Substitutions in a minibinder against a Gallaecimonas chalcone isomerase domain-containing protein

A phenylalanine projecting from a loop, with a tryptophan beside it, marked the site on the target, a chalcone isomerase domain-containing protein from Gallaecimonas. The binder was a helical minibinder of 88 residues. Every structure and every verdict on binding here was computed, not measured.

Target sequence: MKWLLILLLAMPAFGQWQLQGQGRYSYLFWDLYDARYYKAEDGQALSLTYLRAIDADDILAQTRKEWRRLDLGQPQWLAWLARYCPDVQAGDELRLEVQQQQSRLYFNGQLLASNDDPAFGPAFLAIWLSHKTRAPGLRQALLGKEEQCETC

Starting binder sequence: EPSEEERIRRRIRRLPPFGPREVLRRFSPRERRIIGRILLRLVEAGRAPALDEDDVEDLLEVFEEDDDDGDLSRELRRRLIEAVYASR

Computed backbone of the complex, before any changes:
């Protein structure tokens, strides 16, 4: 029993995803998805659980608009999303993990693709996490305790 | 028995979420006045954070064609423009 306690104490939390905050994204009359923001020692992740069906083309169109508003975006980033972003149904999860200067896109827990451009992941997450986001209430909910010192 | 507002909310929820002009043109002018009041409440609750100037222009075009309630159209313009400006 003594060594079991030692093993438990020796288990590092390195690489574990820690939930920072969560919130719901609504647009006009629709609730579109629940978002969850995670951090690890070497990365960050955003999980979107959709509340309704959305075509990939609409996800892409909205991403283009948000990147243009943020003065971000590159044609190859949109092309990459066009190739790999699926249509989604209610209950589906899209997750982007940004870690070790690359990004991994998961659909319902299955890895769809990786993007080796170190600027892609941060630019995509900026849609929700930038001070210029169109969803400042959601941003605050996602950042949670991390944002509490912003008024300093 | 669902109210007229609740029946309208259910119809809207079944429509695609993008293309607000197309959504609103599926409804009569009377139904649009009800939708306009719903929209005012949503904006006040912070549920219109992703609007841009094009979205606002599209919405207002439809409501301003319905001249039966100019007070509603003017309040919508004021609140939607404020919402877009506040998000910058």
């Amino acid at each position: 029993m003594k060594w079991l306690l030692i093993l438990l104490l020796a288990m590092p939390a390195f690489g574990q995803w820690q939930l920072q905050g969560q919130g719901r994204y609504s647009y006009l009359f629709w609730d579109l998805y629940d978002a969850r923001y995670y951090k690890a020692e070497d990365g960050q992740a955003l999980s979107l659980t959709y509340l309704r069906a959305i075509d990939a083309d609409d996800i892409l169109a909205q991403t283009r608009k948000e990147w243009r508003r943020l003065d971000l975006g590159q044609p190859q980033w949109l092309a990459w999303l066009a190739r790999y972003c699926p249509d989604v149904q209610a209950g589906d999860e899209l997750r982007l993990e940004v870690q070790q200067q690359q990004s991994r896109l998961y659909f319902n827990g299955q890895l769809l693709a990786s993007n080796d451009d170190p600027a892609f992941g941060p630019a995509f997450l900026a849609i929700w996490l930038s001070h210029k986001t169109r969803a400042p209430g959601l941003r605050q909910a996602l950042l949670g305790k991390e944002e509490q010192c912003e008024t300093c | 028995e669902p109210s007229e507002e609740e029946r309208i909310r259910r119809r809207i929820r079944r429509l695609p979420p993008f293309g607000p002009r197309e959504v609103l043109r599926r409804f009569s002018p009377r139904e649009r006045r009800i939708i306009g009041r719903i929209l005012l409440r949503l904006v006040e609750a912070g549920r219109a954070p992703a609007l841009d100037e094009d979205d606002v222009e599209d919405l207002l075009e439809v409501f301003e064609e319905d001249d039966d309630d100019g007070d509603l159209s003017r309040e919508l313009r004021r609140r939607l423009i404020e919402a877009v400006y506040a998000s910058r």

In the starting model, binder residues I12, I35, I38, L39 and L42 gathered around that phenylalanine, target F29, while I12, P17 and V23 lay against target W30. Farther along the binder, R47 formed a salt bridge with target D31, and D52 and D55 paired with target K65. Each mutant was built from and compared with the template, meaning the best design up to that point.

The L42M/R47I mutant was expected to bind more weakly than the template. In helix 3, methionine kept the leucine's contact with target F29. In the following loop, R47 had lain against target S26, hydrogen-bonded to it and paired with D31, whereas isoleucine made no lasting contact. Binder P17, F18 and A50 also lost some packing. The missing arginine seemed the likelier cause, though the substitutions were not separated.

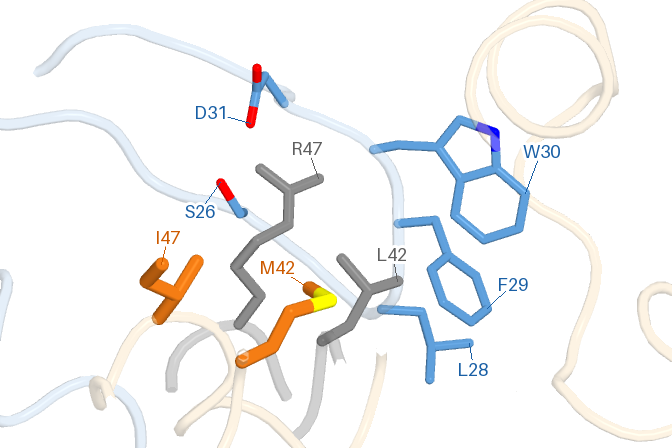
R47I and L42M, with old side chains in gray, new ones in orange and target S26, L28, F29, W30 and D31 in blue. The close-ups each come from a single predicted structure, whose polar contacts are dashed; the description keeps to bonds found in a majority of the models.

For L15V/L39F, the model indicated severely impaired binding. Loop residue L15 had hydrogen-bonded through its backbone to target W30 and R52, and L39 in helix 3 had touched target F29. The mutant could not be placed reliably on the target. A branched valine might have strained the loop, or the larger ring might have crowded F29.

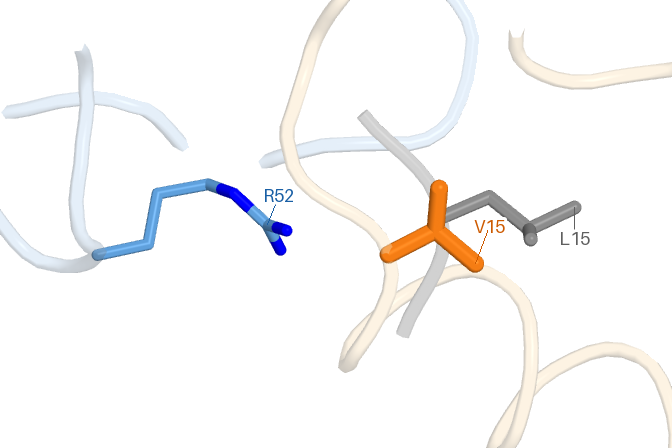
L15V, shown with target R52.

According to the prediction, L15P/F18N bound far worse than the template. Besides the backbone bonds at L15, this binder loop had supplied the F18 ring, which rested against target Y27, L32, I54, D58 and Q62. No dependable bound arrangement emerged. Proline removes a backbone NH and asparagine cannot cover the surface that a phenyl ring does, so either could have been responsible.

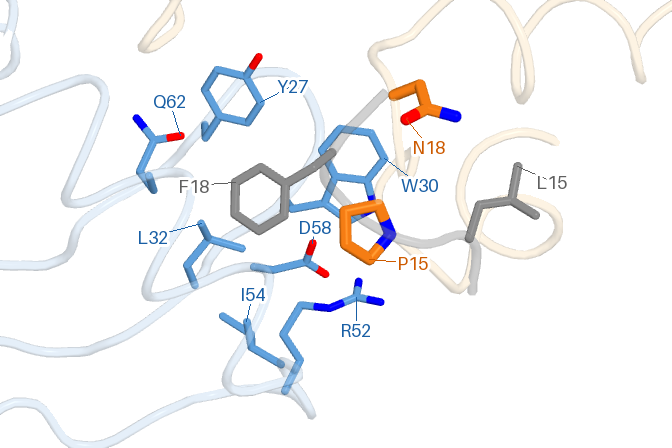
F18N and L15P, overlaid on the earlier design's pose, near target Y27, W30, L32, R52, I54, D58 and Q62.

L15G alone was predicted to weaken binding relative to the template. Glycine retained the backbone hydrogen bond to target R52 but lost the one to W30, and binder R88 no longer sat near target R69. Since the leucine's contacts had run through its backbone, its side chain may have helped indirectly, by steadying the loop in this template.

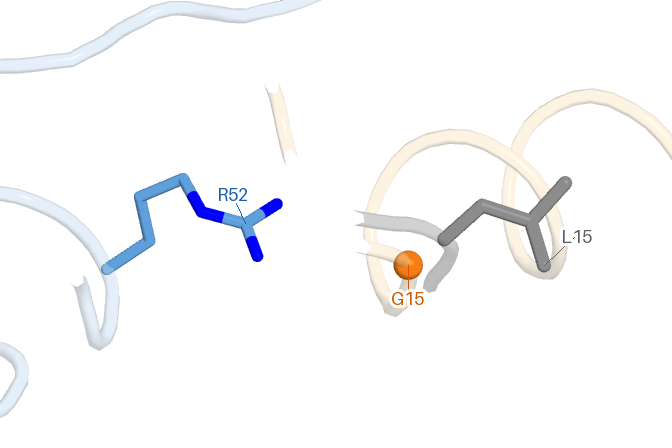
L15G, shown with target R52.

Modelling of L39Y/R47Y returned greatly impaired binding. The template had used L39 against target F29 and R47 against S26 and D31, but the mutant's position was too uncertain to assign contacts. Tyrosine could not supply the arginine's positive charge, and at position 39 it brought bulk and a hydroxyl into a nonpolar cluster. Both may have contributed.

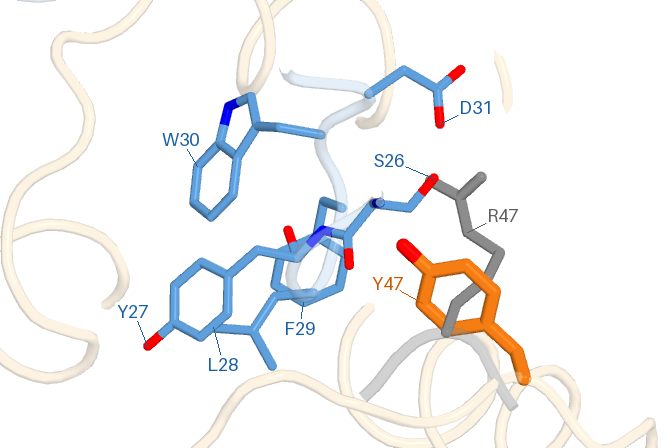
R47Y, superimposed on the earlier design's pose, beside target residues S26 through D31.

By the prediction, R47L bound the target far worse than the template did. No credible complex formed in the model, and here a single substitution accounted for the loss. Leucine offers hydrocarbon surface but can neither hydrogen-bond to target S26 through its side chain nor pair with D31, which suggested that the arginine's charged tip mattered.

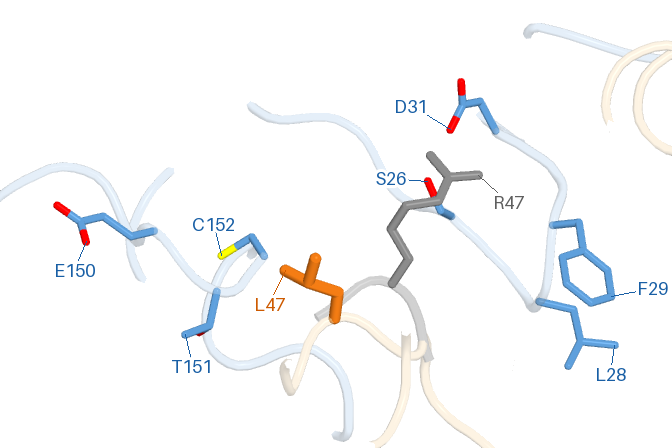
R47L, with target S26, L28, F29 and D31 among the residues drawn.

The A50L/V84D mutant was expected to show weaker binding than the template. The small loop alanine had fitted against target Y25 and Y27, while leucine leaned on R134 instead. V84 in helix 5 had only grazed target R134, and aspartate made no persistent contact there. Leucine may have been too large for the space beside the tyrosines, although a cost from the aspartate, a poor helix former, was also possible.

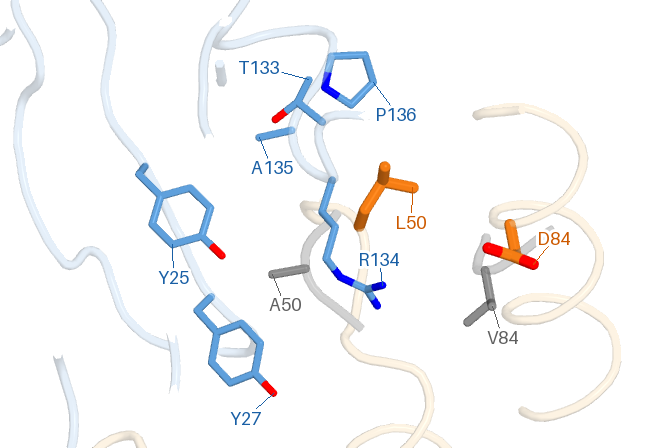
A50L and V84D, with target Y25, Y27 and T133 through P136.

The computed result for L39W/R47N was a large loss of binding. In place of the L39 contact with target F29 and the R47 contacts with S26 and D31, there was no trustworthy interface to inspect. Asparagine is short and neutral, and tryptophan may have overfilled the space around F29. Position 39 had again changed alongside another, so its own tolerance remained unknown.

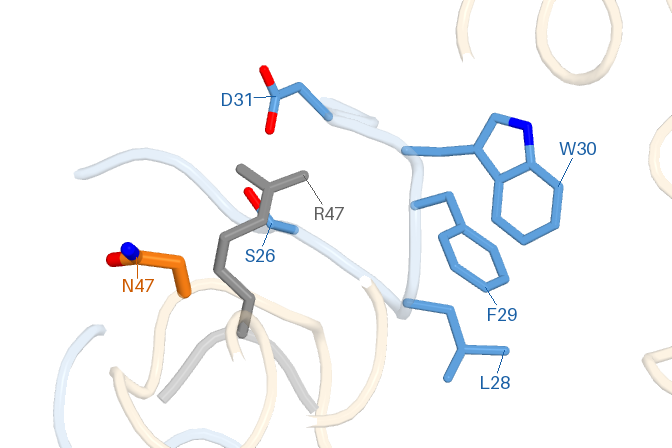
R47N, laid onto the earlier design's pose, with target S26, L28, F29, W30 and D31.

According to the model, I35Y bound much worse than the template. I35 had formed part of the helix 3 surface cupping target F29, and the tyrosine mutant found no convincing placement. The simplest inference was that this pocket suited a compact aliphatic side chain and could not accommodate a longer ring with a polar tip.

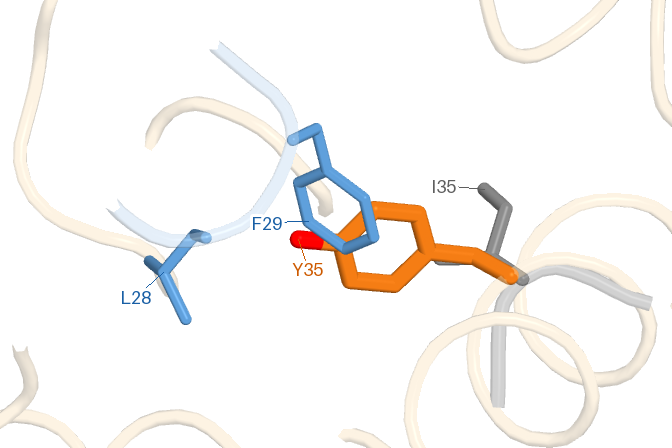
I35Y, overlaid on the earlier design's pose, next to target L28 and F29.

P16R/R88Y was predicted to bind far more weakly than the template. Loop residue P16 had brushed target W30 and R52, and the terminal R88 had sat near the like charges of target R69 and R134. The mutant's binding geometry was unresolved. Removing that repulsion might have been expected to help, so suspicion fell on P16R, which could have loosened the loop and put a positive charge near R52, but its effect was not isolated.

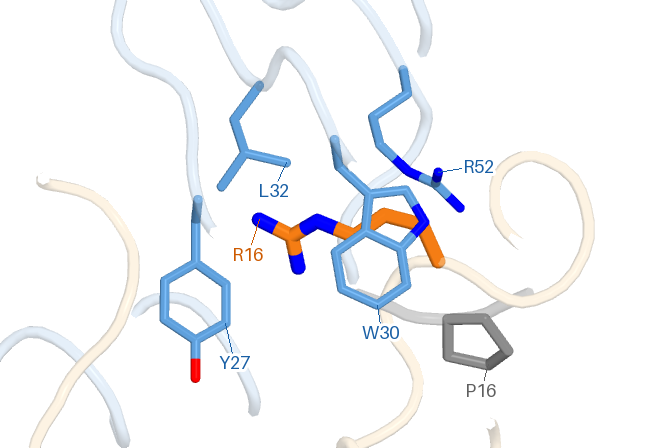
P16R, superimposed on the earlier design's pose, with target Y27, W30, L32 and R52.

For P49Q, the model indicated improved binding. The loop proline had rested on target A135, whereas glutamine hydrogen-bonded through its backbone to R134. Binder L42 also reached target L28, R47 gained a hydrogen bond to the backbone of target W30, and R88 was no longer close to target R69. Releasing the proline's constraint probably let the loop settle more favorably. This mutant became the template.

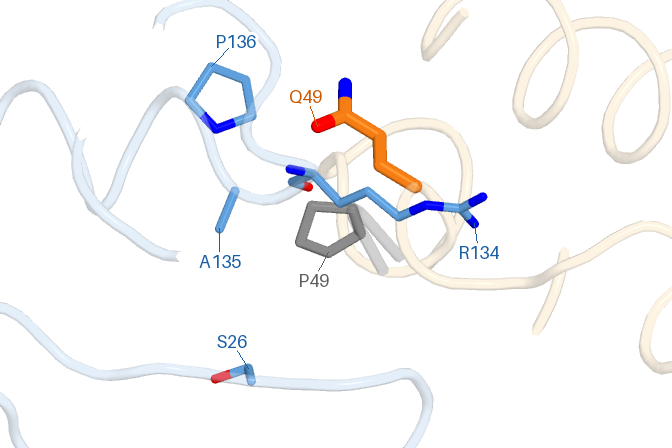
P49Q, with target S26, R134, A135 and P136.

On the new template, L15G made essentially no difference to predicted binding. As before, glycine kept the backbone bond to target R52 and lost the one to W30. The same local change had carried a penalty earlier, so these contacts did not explain the differing outcomes. A better-seated loop around position 49 may have compensated. The template kept L15.

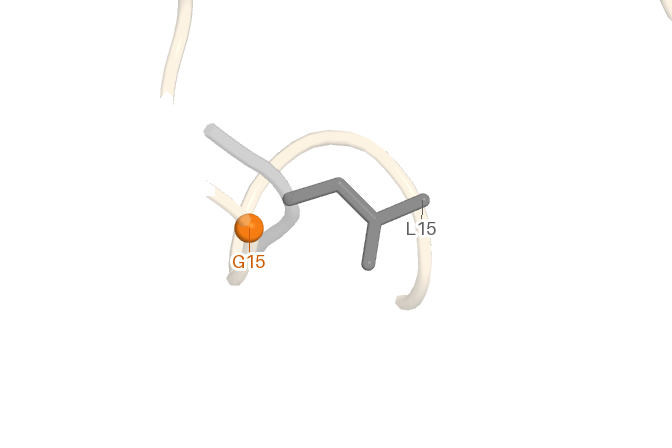
L15G, with no target residue near enough to be drawn.

The Q49D/A86R mutant was expected to bind more strongly than the template. Aspartate preserved the backbone hydrogen bond to target R134, and position 86 in helix 5 had no stable target contact before or after. The contacts therefore left the gain unexplained. A negative charge near R134 or an effect of arginine on the binder's own helix was conceivable. Both substitutions were carried forward.

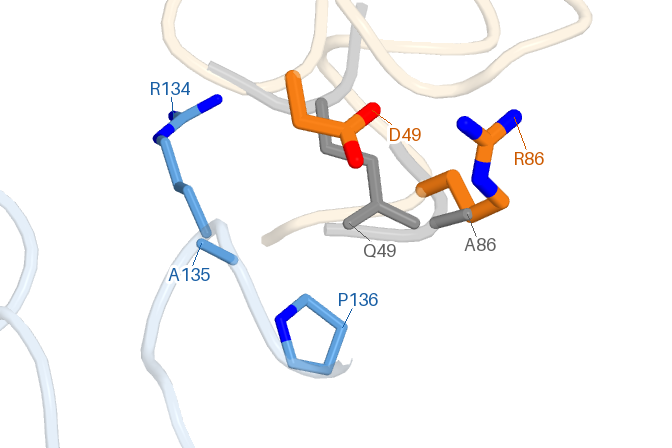
Q49D and A86R, with target R134, A135 and P136.

Modelling of P20L/A50G returned improved binding. P20 in helix 2 had made no lasting contact, but leucine nestled against target Y27, L28 and W30. Glycine exchanged the alanine's contact with target Y27 for a hydrogen bond between its backbone and that of R134. Binder L39 gained target L28, and D49 gained a backbone bond to Y25 and packing on A135, while F18 lost target L32. Added hydrophobic burial and a closer backbone approach were both plausible causes, and the pair entered the template together.

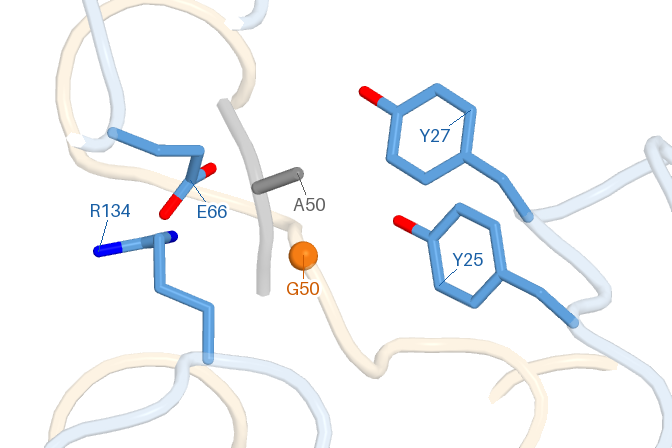
A50G, with target Y25, Y27, E66 and R134.

According to the prediction, L20K bound worse than the template. Lysine still lay along target Y27 and L28 and added a hydrogen bond to Y27, but it lost the leucine's contact with W30, as did binder V23. The new polar bond apparently did not repay the poorer coverage of the tryptophan or the cost of a charge in nonpolar surroundings. L20 stayed.

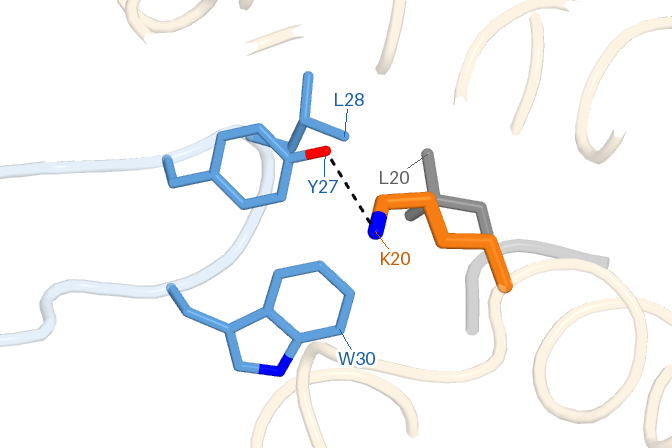
L20K, with target Y27, L28 and W30.

D49A was expected to bind about as well as the template. Aspartate had made a backbone bond to target Y25 and touched A135, whereas alanine only skimmed R134, and binder L39 lost target L28. Those contacts, and the negative charge, thus seemed dispensable in this setting. The template kept D49.

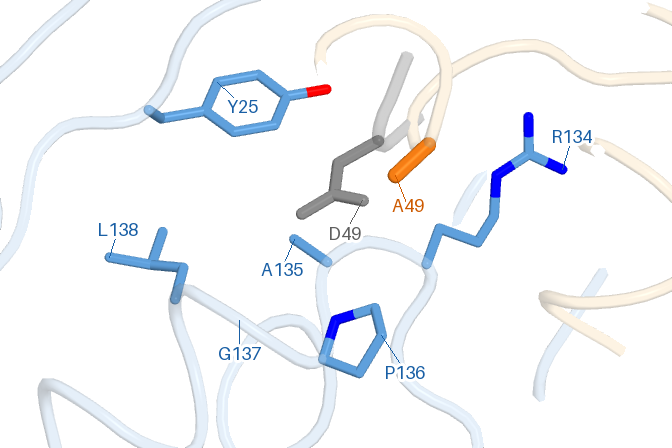
D49A, with target Y25 and R134 through L138.

The best design overall was the one reached with P20L/A50G, which differed from the start by P20L, P49D, A50G and A86R. Its predicted binding was far better than that of the starting design, and its interface was modelled with confidence.

Final binder sequence: EPSEEERIRRRIRRLPPFGLREVLRRFSPRERRIIGRILLRLVEAGRADGLDEDDVEDLLEVFEEDDDDGDLSRELRRRLIEAVYRSR

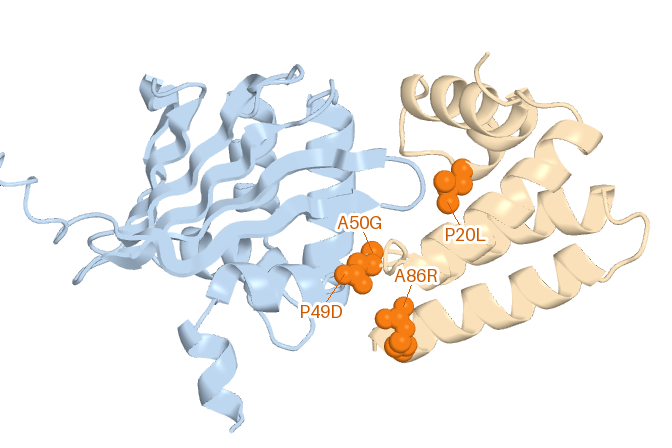
The whole final complex, with the target in pale blue, the binder in pale orange and the side chains that differ from the start as orange spheres.

Taken together, the predictions favored an aliphatic cradle for the target's L28, F29 and W30. Binder I12, I35, I38, L39 and L42 enclosed F29, while I12, P17, L20 and V23 covered W30, with leucine preferred to lysine at position 20. The clearest polar preference was for arginine at 47, which engaged target S26, D31 and the backbone between them. Binder F18 against target D58 and Q62, and the acidic D52 and D55 beside target K65, completed the interface, though none was tested alone. Near target R134, the favored designs relied on backbone hydrogen bonds, with glutamine, aspartate or alanine at binder position 49 and a small residue at 50.

The predictions argued against replacing R47 with a neutral residue, putting tyrosine at 35 or keeping proline at 49. Aromatic residues at 39, leucine at 50 and changes at 16 and 18 also fared poorly, but only as members of pairs. Leucine remained the safer choice at 15, where the predicted cost of glycine depended on the rest of the binder.